# Side-chain substitutions in a nanobody designed against PupR

The target was the PupR protein of Pseudomonas, possibly a single domain of it. The site was a helical surface bearing charged, polar and hydrophobic side chains.

Target sequence: MVIRSAPSNEEREVVRRAAQWLALLESGGASEEDHAMLQHWRDSSASHERAWQKAQQLRQRFFRPACQSGYGYFGSS

Starting design, a 122-residue nanobody (VHH): DVQLVESGGGSVQAGGSLRLSCAASGRTFIIPDFAWFRQAPGKEREFVVAITVSSGFASYADSVKGRFTISVDNAKDTVYLQMNSLKPEDTAVYYCAALAQSLSTGTLRKYWGLGTQVTVSS

Computed backbone of the complex, before any changes:
């Protein structure tokens, strides 16, 4: 059978959306409302949560959460 | 762009009910999620509820769970908020929000309505 699981376009869309969410949060314009909408998006589908976790794992490897403590940093407080 | 128009606000006594509507219009956008936020005088805007249009999945703030119900009418691009057992603490301007995806770029943008006043007197 040549049927793959969910179409790759669907999976690409979810990964793209997770990246868009991560970019929004990093823009410095993210609000409490944006965080609430993100949580809703994460809760609406298991595939969304998986994509979000993966995006965060990649972010953590390059931009450690301790930005005040001195790794390859964005100069924030 | 997307335009959101809220209606249904007003004044009610505690224990009463109101039903808010938010009608969305605009060119060639997909709106996967709608939400309601509210802002009381002197406070920050706070999350009330969100719904995913395709599935009907809804997320409620703890303060309104069991009293408020969100629904969507896909045929009319309209989202509703049924507000029961209203309390004075629910007094606020209620804003409809939509998370819209551009068909041309896929870019995700958030749009706000102008708000509708809800006043609950004791």

Residues are numbered sequentially along each chain, not by an antibody scheme. All structures and changes in binding described here were computed, not measured.

## 1. S59Y

In the binder's CDR2, Ser59 hydrogen-bonded to and packed against target His40. S59Y was predicted to reduce binding. No reliable pose emerged, but tyrosine may have been too large for a spot where serine made a close polar contact.

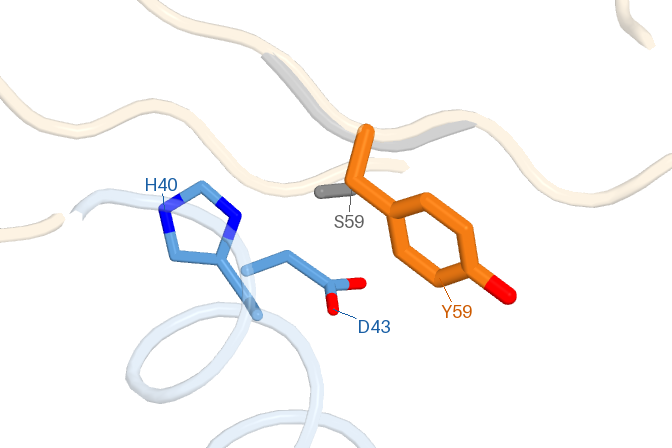
S59Y on the earlier pose near target His40 and Asp43, with the old side chain gray, the new one orange and target residues blue. Only one of the repeated predictions is pictured each time, with dashes for its possible hydrogen bonds; some don't hold up in repeat predictions, and the text doesn't count them.

## 2. F57T + Q101Y + T107Q

Binder Phe57 lay against target His40, Asp43 and Ser44. In CDR3, Gln101 hydrogen-bonded to target Arg17, and Thr107 grazed target Gln20. For the combined variant, predicted affinity fell. Its placement was uncertain, and no single substitution could be blamed.

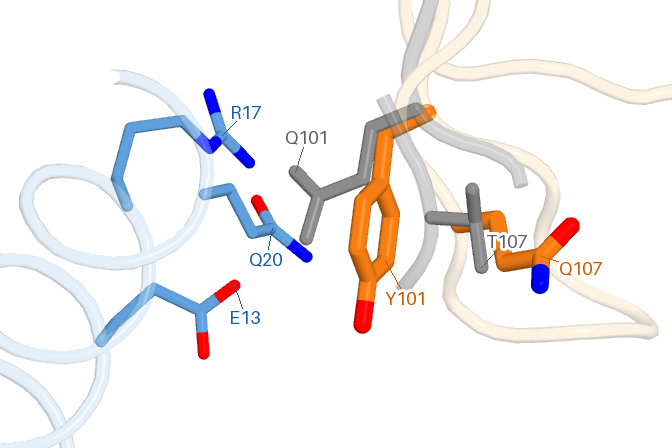
Q101Y and T107Q on the earlier pose, with target Glu13, Arg17 and Gln20.

## 3. Q101W

This candidate replaced only Gln101, the binder's hydrogen-bond partner for target Arg17. With Q101W, modelled binding held roughly steady. The pose was unresolved, so tryptophan's contacts were unknown, and the starting design remained the running best.

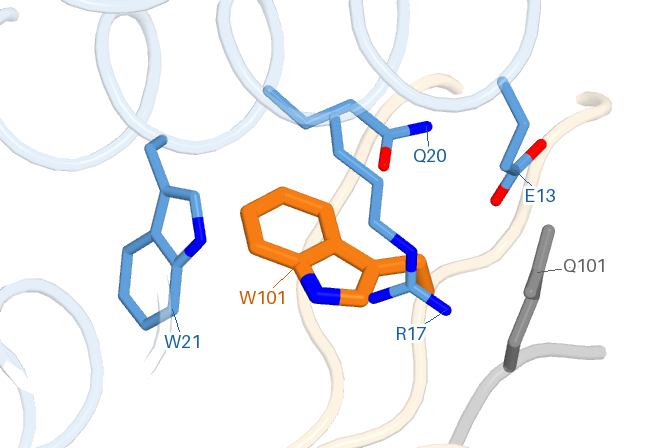
Q101W with target Glu13, Arg17, Gln20 and Trp21.

## 4. A50T

Ala50 in the binder's CDR2 rested against target His40. The running best was predicted to be a better binder than the A50T variant. No dependable pose was obtained, though a branched side chain may have crowded the histidine.

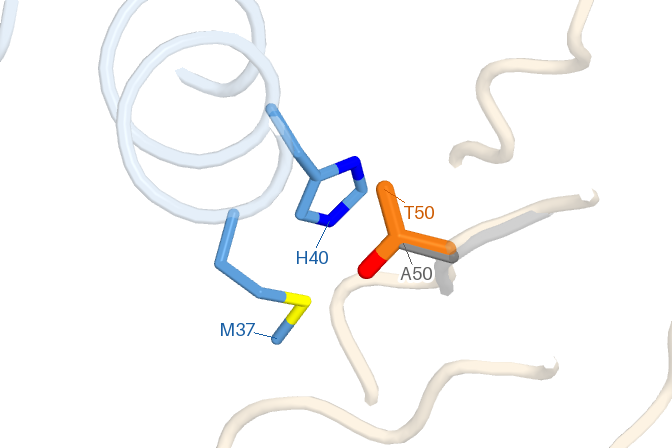
A50T on the earlier pose, with target Met37 and His40.

## 5. F57W

The ring of binder Phe57 covered target His40, Asp43 and Ser44. F57W made the nanobody a looser predicted partner. The complex could not be modelled with confidence; the larger indole possibly fitted this patch less well.

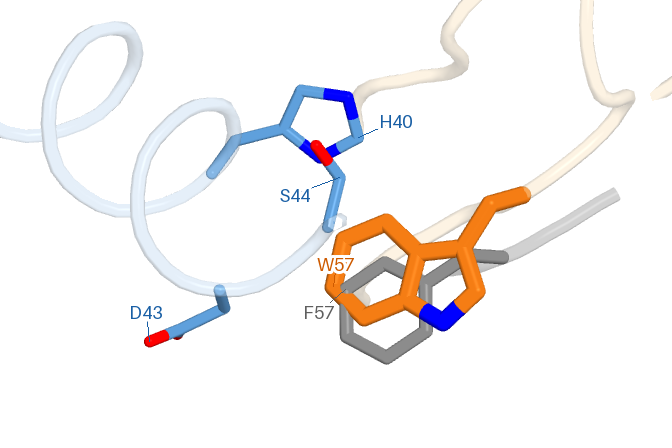
F57W with target His40, Asp43 and Ser44.

## 6. Q101E

Binder Gln101 offered target Arg17 a neutral hydrogen bond. Q101E was predicted to enhance binding greatly and became the running best. The glutamate formed salt bridges with target Arg16 and Arg17 and a hydrogen bond to Gln20, while binder Pro32 gained contact with Arg17. Glutamate is about the size of glutamine, so the gain probably came from placing a negative charge beside the arginines.

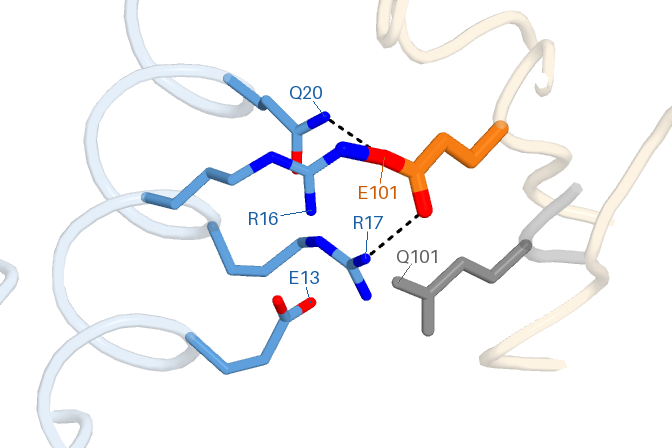
Q101E with target Glu13, Arg16, Arg17 and Gln20.

## 7. L108Y

Leu108 in the binder's CDR3 nestled against target Arg17, Gln20 and Trp21. For L108Y, computed affinity fell sharply. No trustworthy pose was found, but a long, rigid ring may have been a poor fit where leucine had sat.

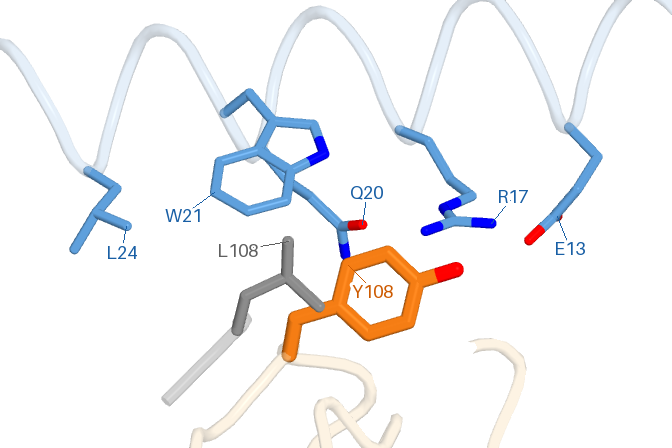
L108Y with target Glu13, Arg17, Gln20, Trp21 and Leu24.

## 8. P32D + A98G + L99I

Binder Pro32 touched target Arg17, Ala98 had no steady contact, and Leu99 lay against target Trp21. When these substitutions were introduced, predicted binding declined steeply. Asp32 met target Arg4, Ile99 touched Trp21 and Met37, and Gly98 made no stable contact. Binder Asp33 also gained a salt bridge to Arg17. These contacts did not explain the loss, although removing proline and adding glycine may have loosened the loops.

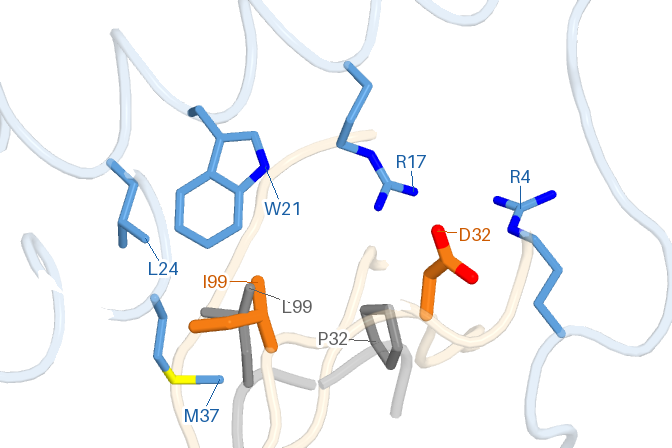
L99I and P32D with target Arg4, Arg17, Trp21, Leu24 and Met37.

## 9. L99P

Here binder Leu99, which packed against target Trp21, was changed alone. The L99P variant was predicted to outperform the running best and replaced it. Proline kept the Trp21 contact, and binder Leu108 traded target Arg17 for Leu24. Proline restricts the backbone, so it may have steadied CDR3 while still offering a nonpolar surface.

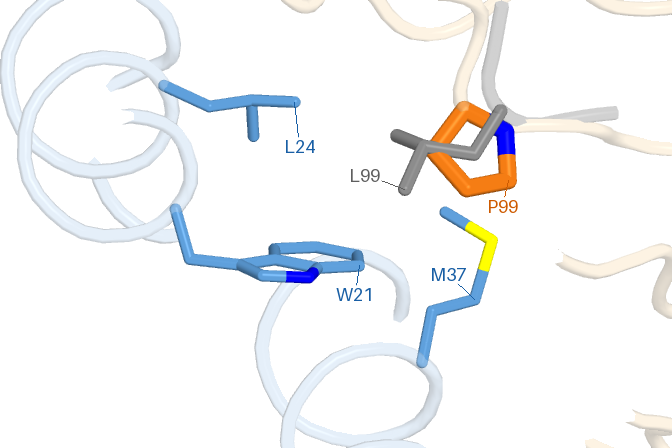
L99P with target Trp21, Leu24 and Met37.

## 10. A58F + P99E + R109Y

Binder Pro99 sat against target Trp21, whereas Ala58 and Arg109 only brushed target His40 and Leu24, respectively. Together, the substitutions gave a much looser predicted partner, with no credible pose. Putting a charge against Trp21 was a plausible cause, but it was not tested alone.

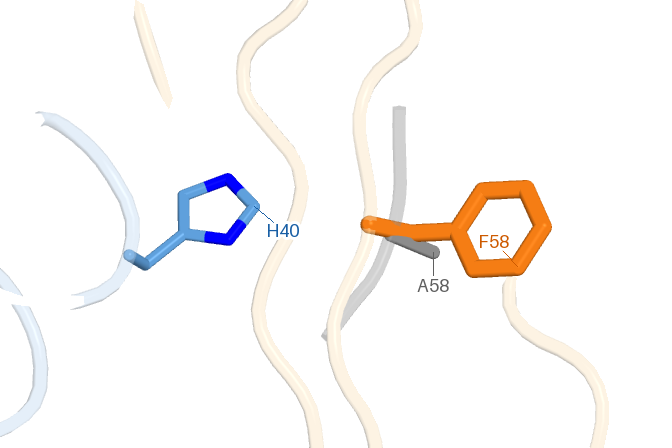
A58F on the earlier pose, with target His40.

## 11. E101N

Binder Glu101 paired with target Arg16 and Arg17 and hydrogen-bonded to Gln20. E101N was predicted to reduce binding. The shorter, neutral asparagine kept the Gln20 bond but lost the salt bridges, and binder Pro99 slipped from target Trp21 to Met37. This supported the inference that charge mattered at position 101.

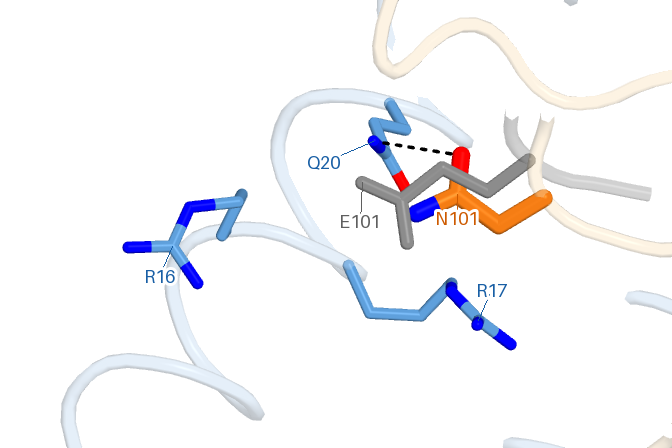
E101N with target Arg16, Arg17 and Gln20.

## 12. R109W

Binder Arg109 made only glancing contact with target Leu24. For R109W, modelled affinity dropped substantially. The pose shifted, with tryptophan lying against target Glu33 and Met37 and hydrogen-bonding to the Glu33 backbone. Binder Ala35 and Phe37 lost Met37, and Pro99 lost Trp21. The new contacts apparently did not compensate for those displaced.

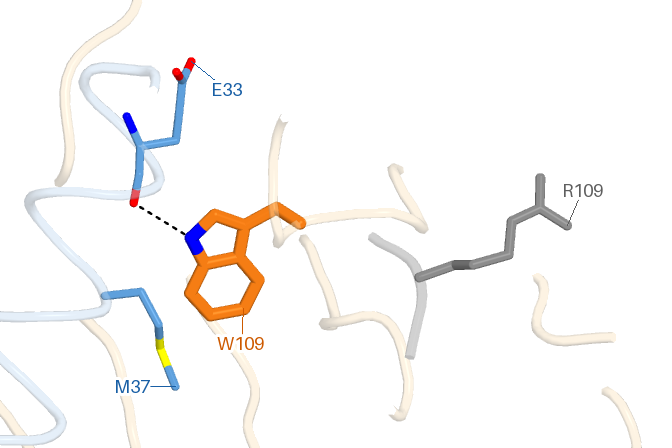
R109W with target Glu33 and Met37, the old binder laid onto the new pose.

## 13. I51H

Ile51 in the binder's CDR2 scarcely reached target His40. With I51H, predicted binding declined. Histidine made no closer contact, yet binder Glu101 lost its bonds to target Arg17 and Gln20. The effect was probably indirect, since this position usually faces the nanobody's core.

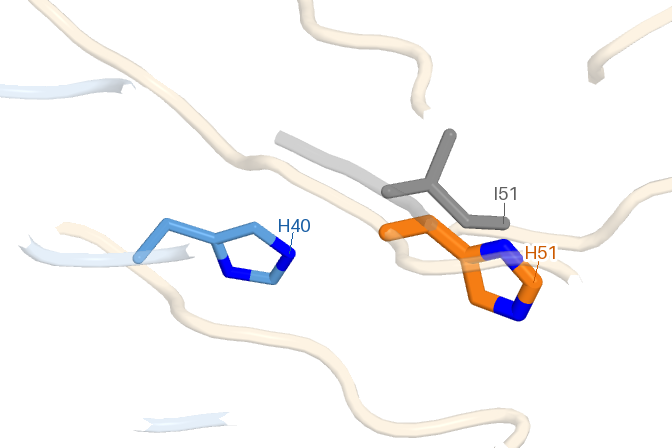
I51H with target His40.

## 14. S59I

Binder Ser59 still held target His40 through packing and a hydrogen bond. The running best was predicted to bind far better than the S59I variant. No pose was well supported, but isoleucine lacks a hydroxyl and could not have kept that side-chain bond.

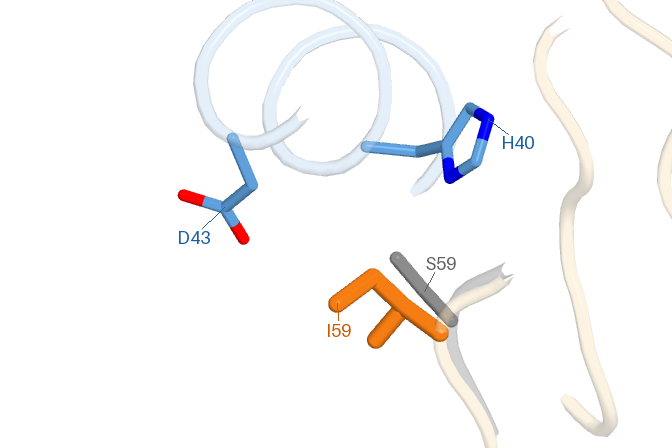
S59I on the earlier pose, with target His40 and Asp43.

## 15. A35S + F57I + S59G

Binder Ala35 touched target Met37, Phe57 spanned target His40, Asp43 and Ser44, and Ser59 bonded to His40. The combination made a far looser predicted partner. Ser35 and Gly59 hardly reached their former neighbors, Ile57 kept only Ser44, and binder Glu101 lost its bonds to Arg17 and Gln20. Thinner packing around His40 probably contributed, although the individual effects were inseparable.

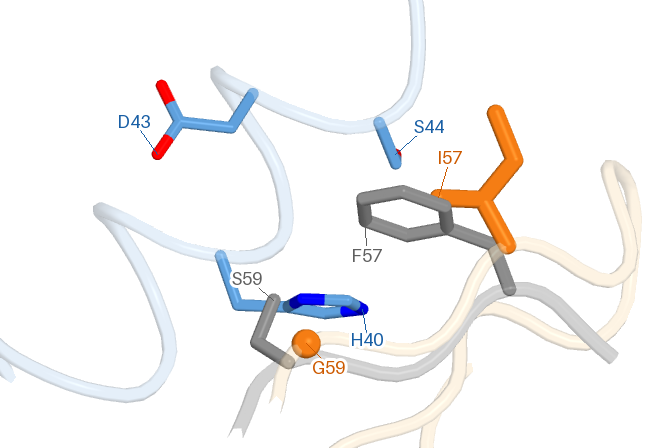
F57I and S59G with target His40, Asp43 and Ser44.

## 16. P32F + F34Y + K110L

By this stage binder Pro32 only skimmed target Arg17, and Phe34 had no steady contact. Binder Lys110 hydrogen-bonded to target Ser31, formed a salt bridge with Asp34 and packed against Asp34 and Met37. The combination was predicted to enhance binding and became the running best.

Phe32 lay against target Arg17, Trp21 and Trp41, Leu110 against Glu33, Asp34 and Met37, and Tyr34 just reached Met37. Binder Ala50 and Pro99 also gained Met37. Broader nonpolar packing may have outweighed the lost polar bonds, but no substitution could be credited alone.

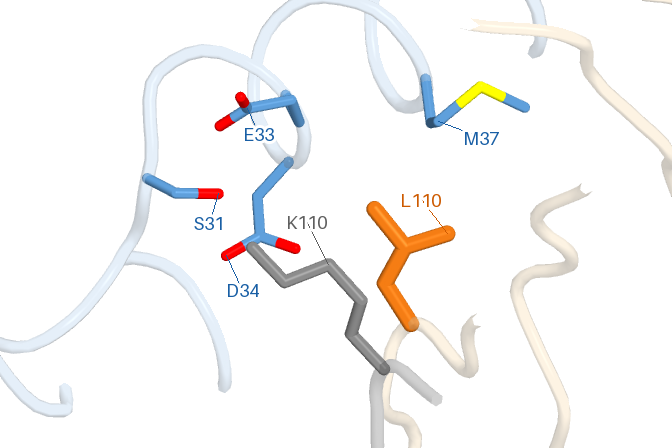
K110L with target Ser31, Glu33, Asp34 and Met37.

## 17. S59V

Binder Ser59 remained hydrogen-bonded to target His40. For S59V, computed affinity fell markedly. Valine touched His40 without bonding to it. In the binder's framework, Phe37 and Phe47 lost target Ala36, and Arg45 lost its salt bridge to Glu33. Together with the other replacements here, this suggested that a small hydroxyl-bearing side chain helped seat the binder.

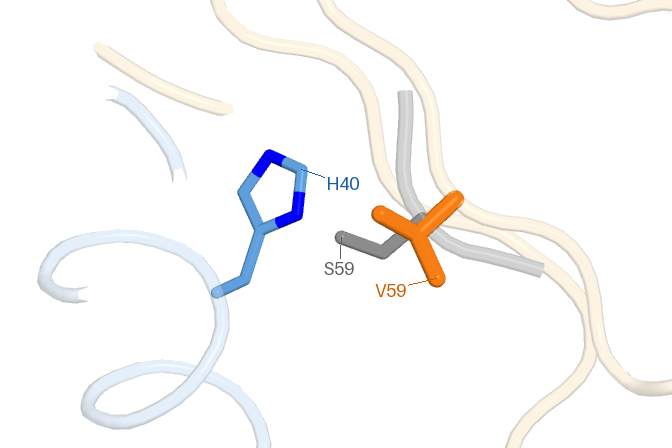
S59V with target His40.

## 18. G106H

Gly106 in the binder's CDR3 made a backbone hydrogen bond to target Gln20. When G106H was introduced, predicted binding stayed about level, and the running best was retained. Histidine kept the same bond, which probably depended little on the side chain.

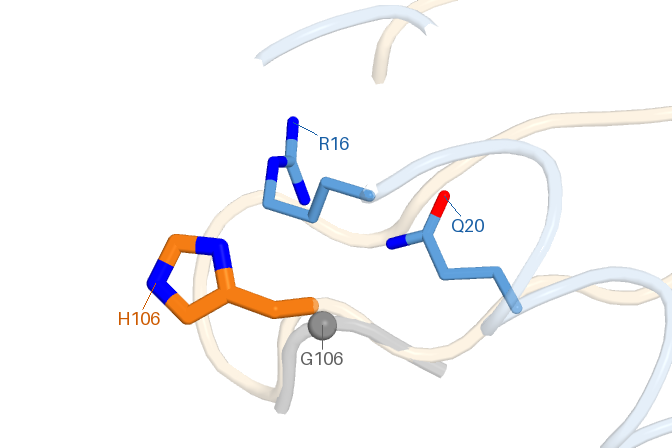
G106H with target Arg16 and Gln20.

## 19. P99N

Binder Pro99 now contacted target Trp21 and Met37. The running best was predicted to be a better binder than the P99N variant. Asparagine kept only Trp21, and binder Phe32 lost target Trp21 and Trp41. A more flexible, polar residue probably disturbed this hydrophobic cluster.

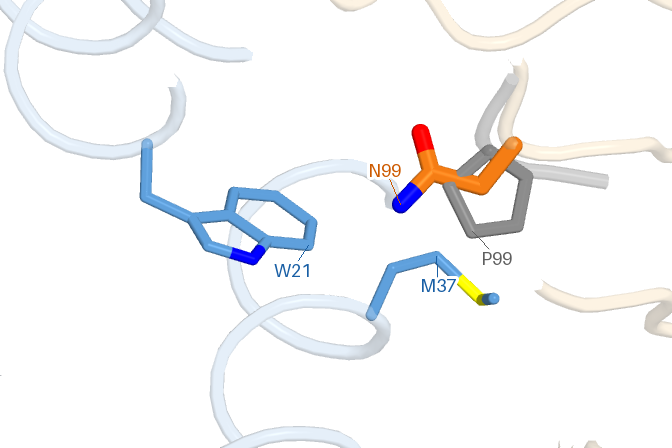
P99N with target Trp21 and Met37.

## The final design

The best design overall was candidate 16, carrying P32F + F34Y + L99P + Q101E + K110L. Its interface was modelled with confidence, and it was predicted to bind far better than the starting design.

Final sequence: DVQLVESGGGSVQAGGSLRLSCAASGRTFIIFDYAWFRQAPGKEREFVVAITVSSGFASYADSVKGRFTISVDNAKDTVYLQMNSLKPEDTAVYYCAAPAESLSTGTLRLYWGLGTQVTVSS

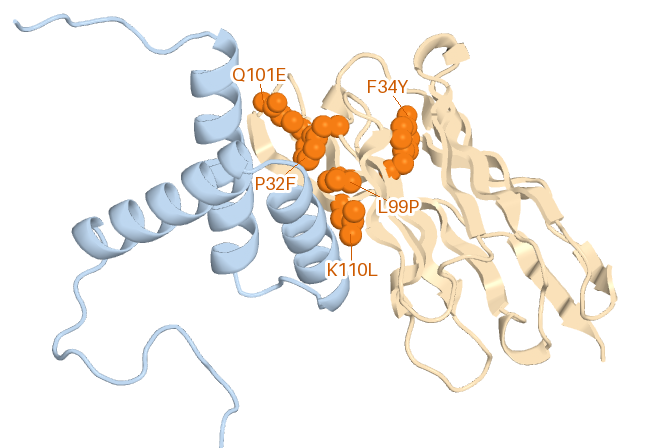
The final complex, with the target pale blue, the binder pale orange and side chains that differ from the start as orange spheres.

## What the predictions favor against PupR

The clearest predicted gain came from glutamate at binder position 101, facing target Arg16, Arg17 and Gln20, despite the like charge of nearby Glu13. Around target Trp21 and Met37, the predictions favored nonpolar side chains: proline at 99, leucine at 108 and, as part of a combination, phenylalanine at 32 and leucine at 110.

Target His40 was best served by the binder's original Ala50, Thr52, Phe57 and Ser59, which combined close packing with hydrogen bonds. Framework Phe37, Arg45, Phe47 and Trp112 covered the region around target Glu33 and Ala36, but were never varied. Position 106 bonded through its backbone and tolerated histidine.

The predictions argued against replacing Ser59, removing the charge at 101, or putting polar residues at 99 or histidine at 51. They also disfavored the larger side chains tried at 50, 57, 108 and 109.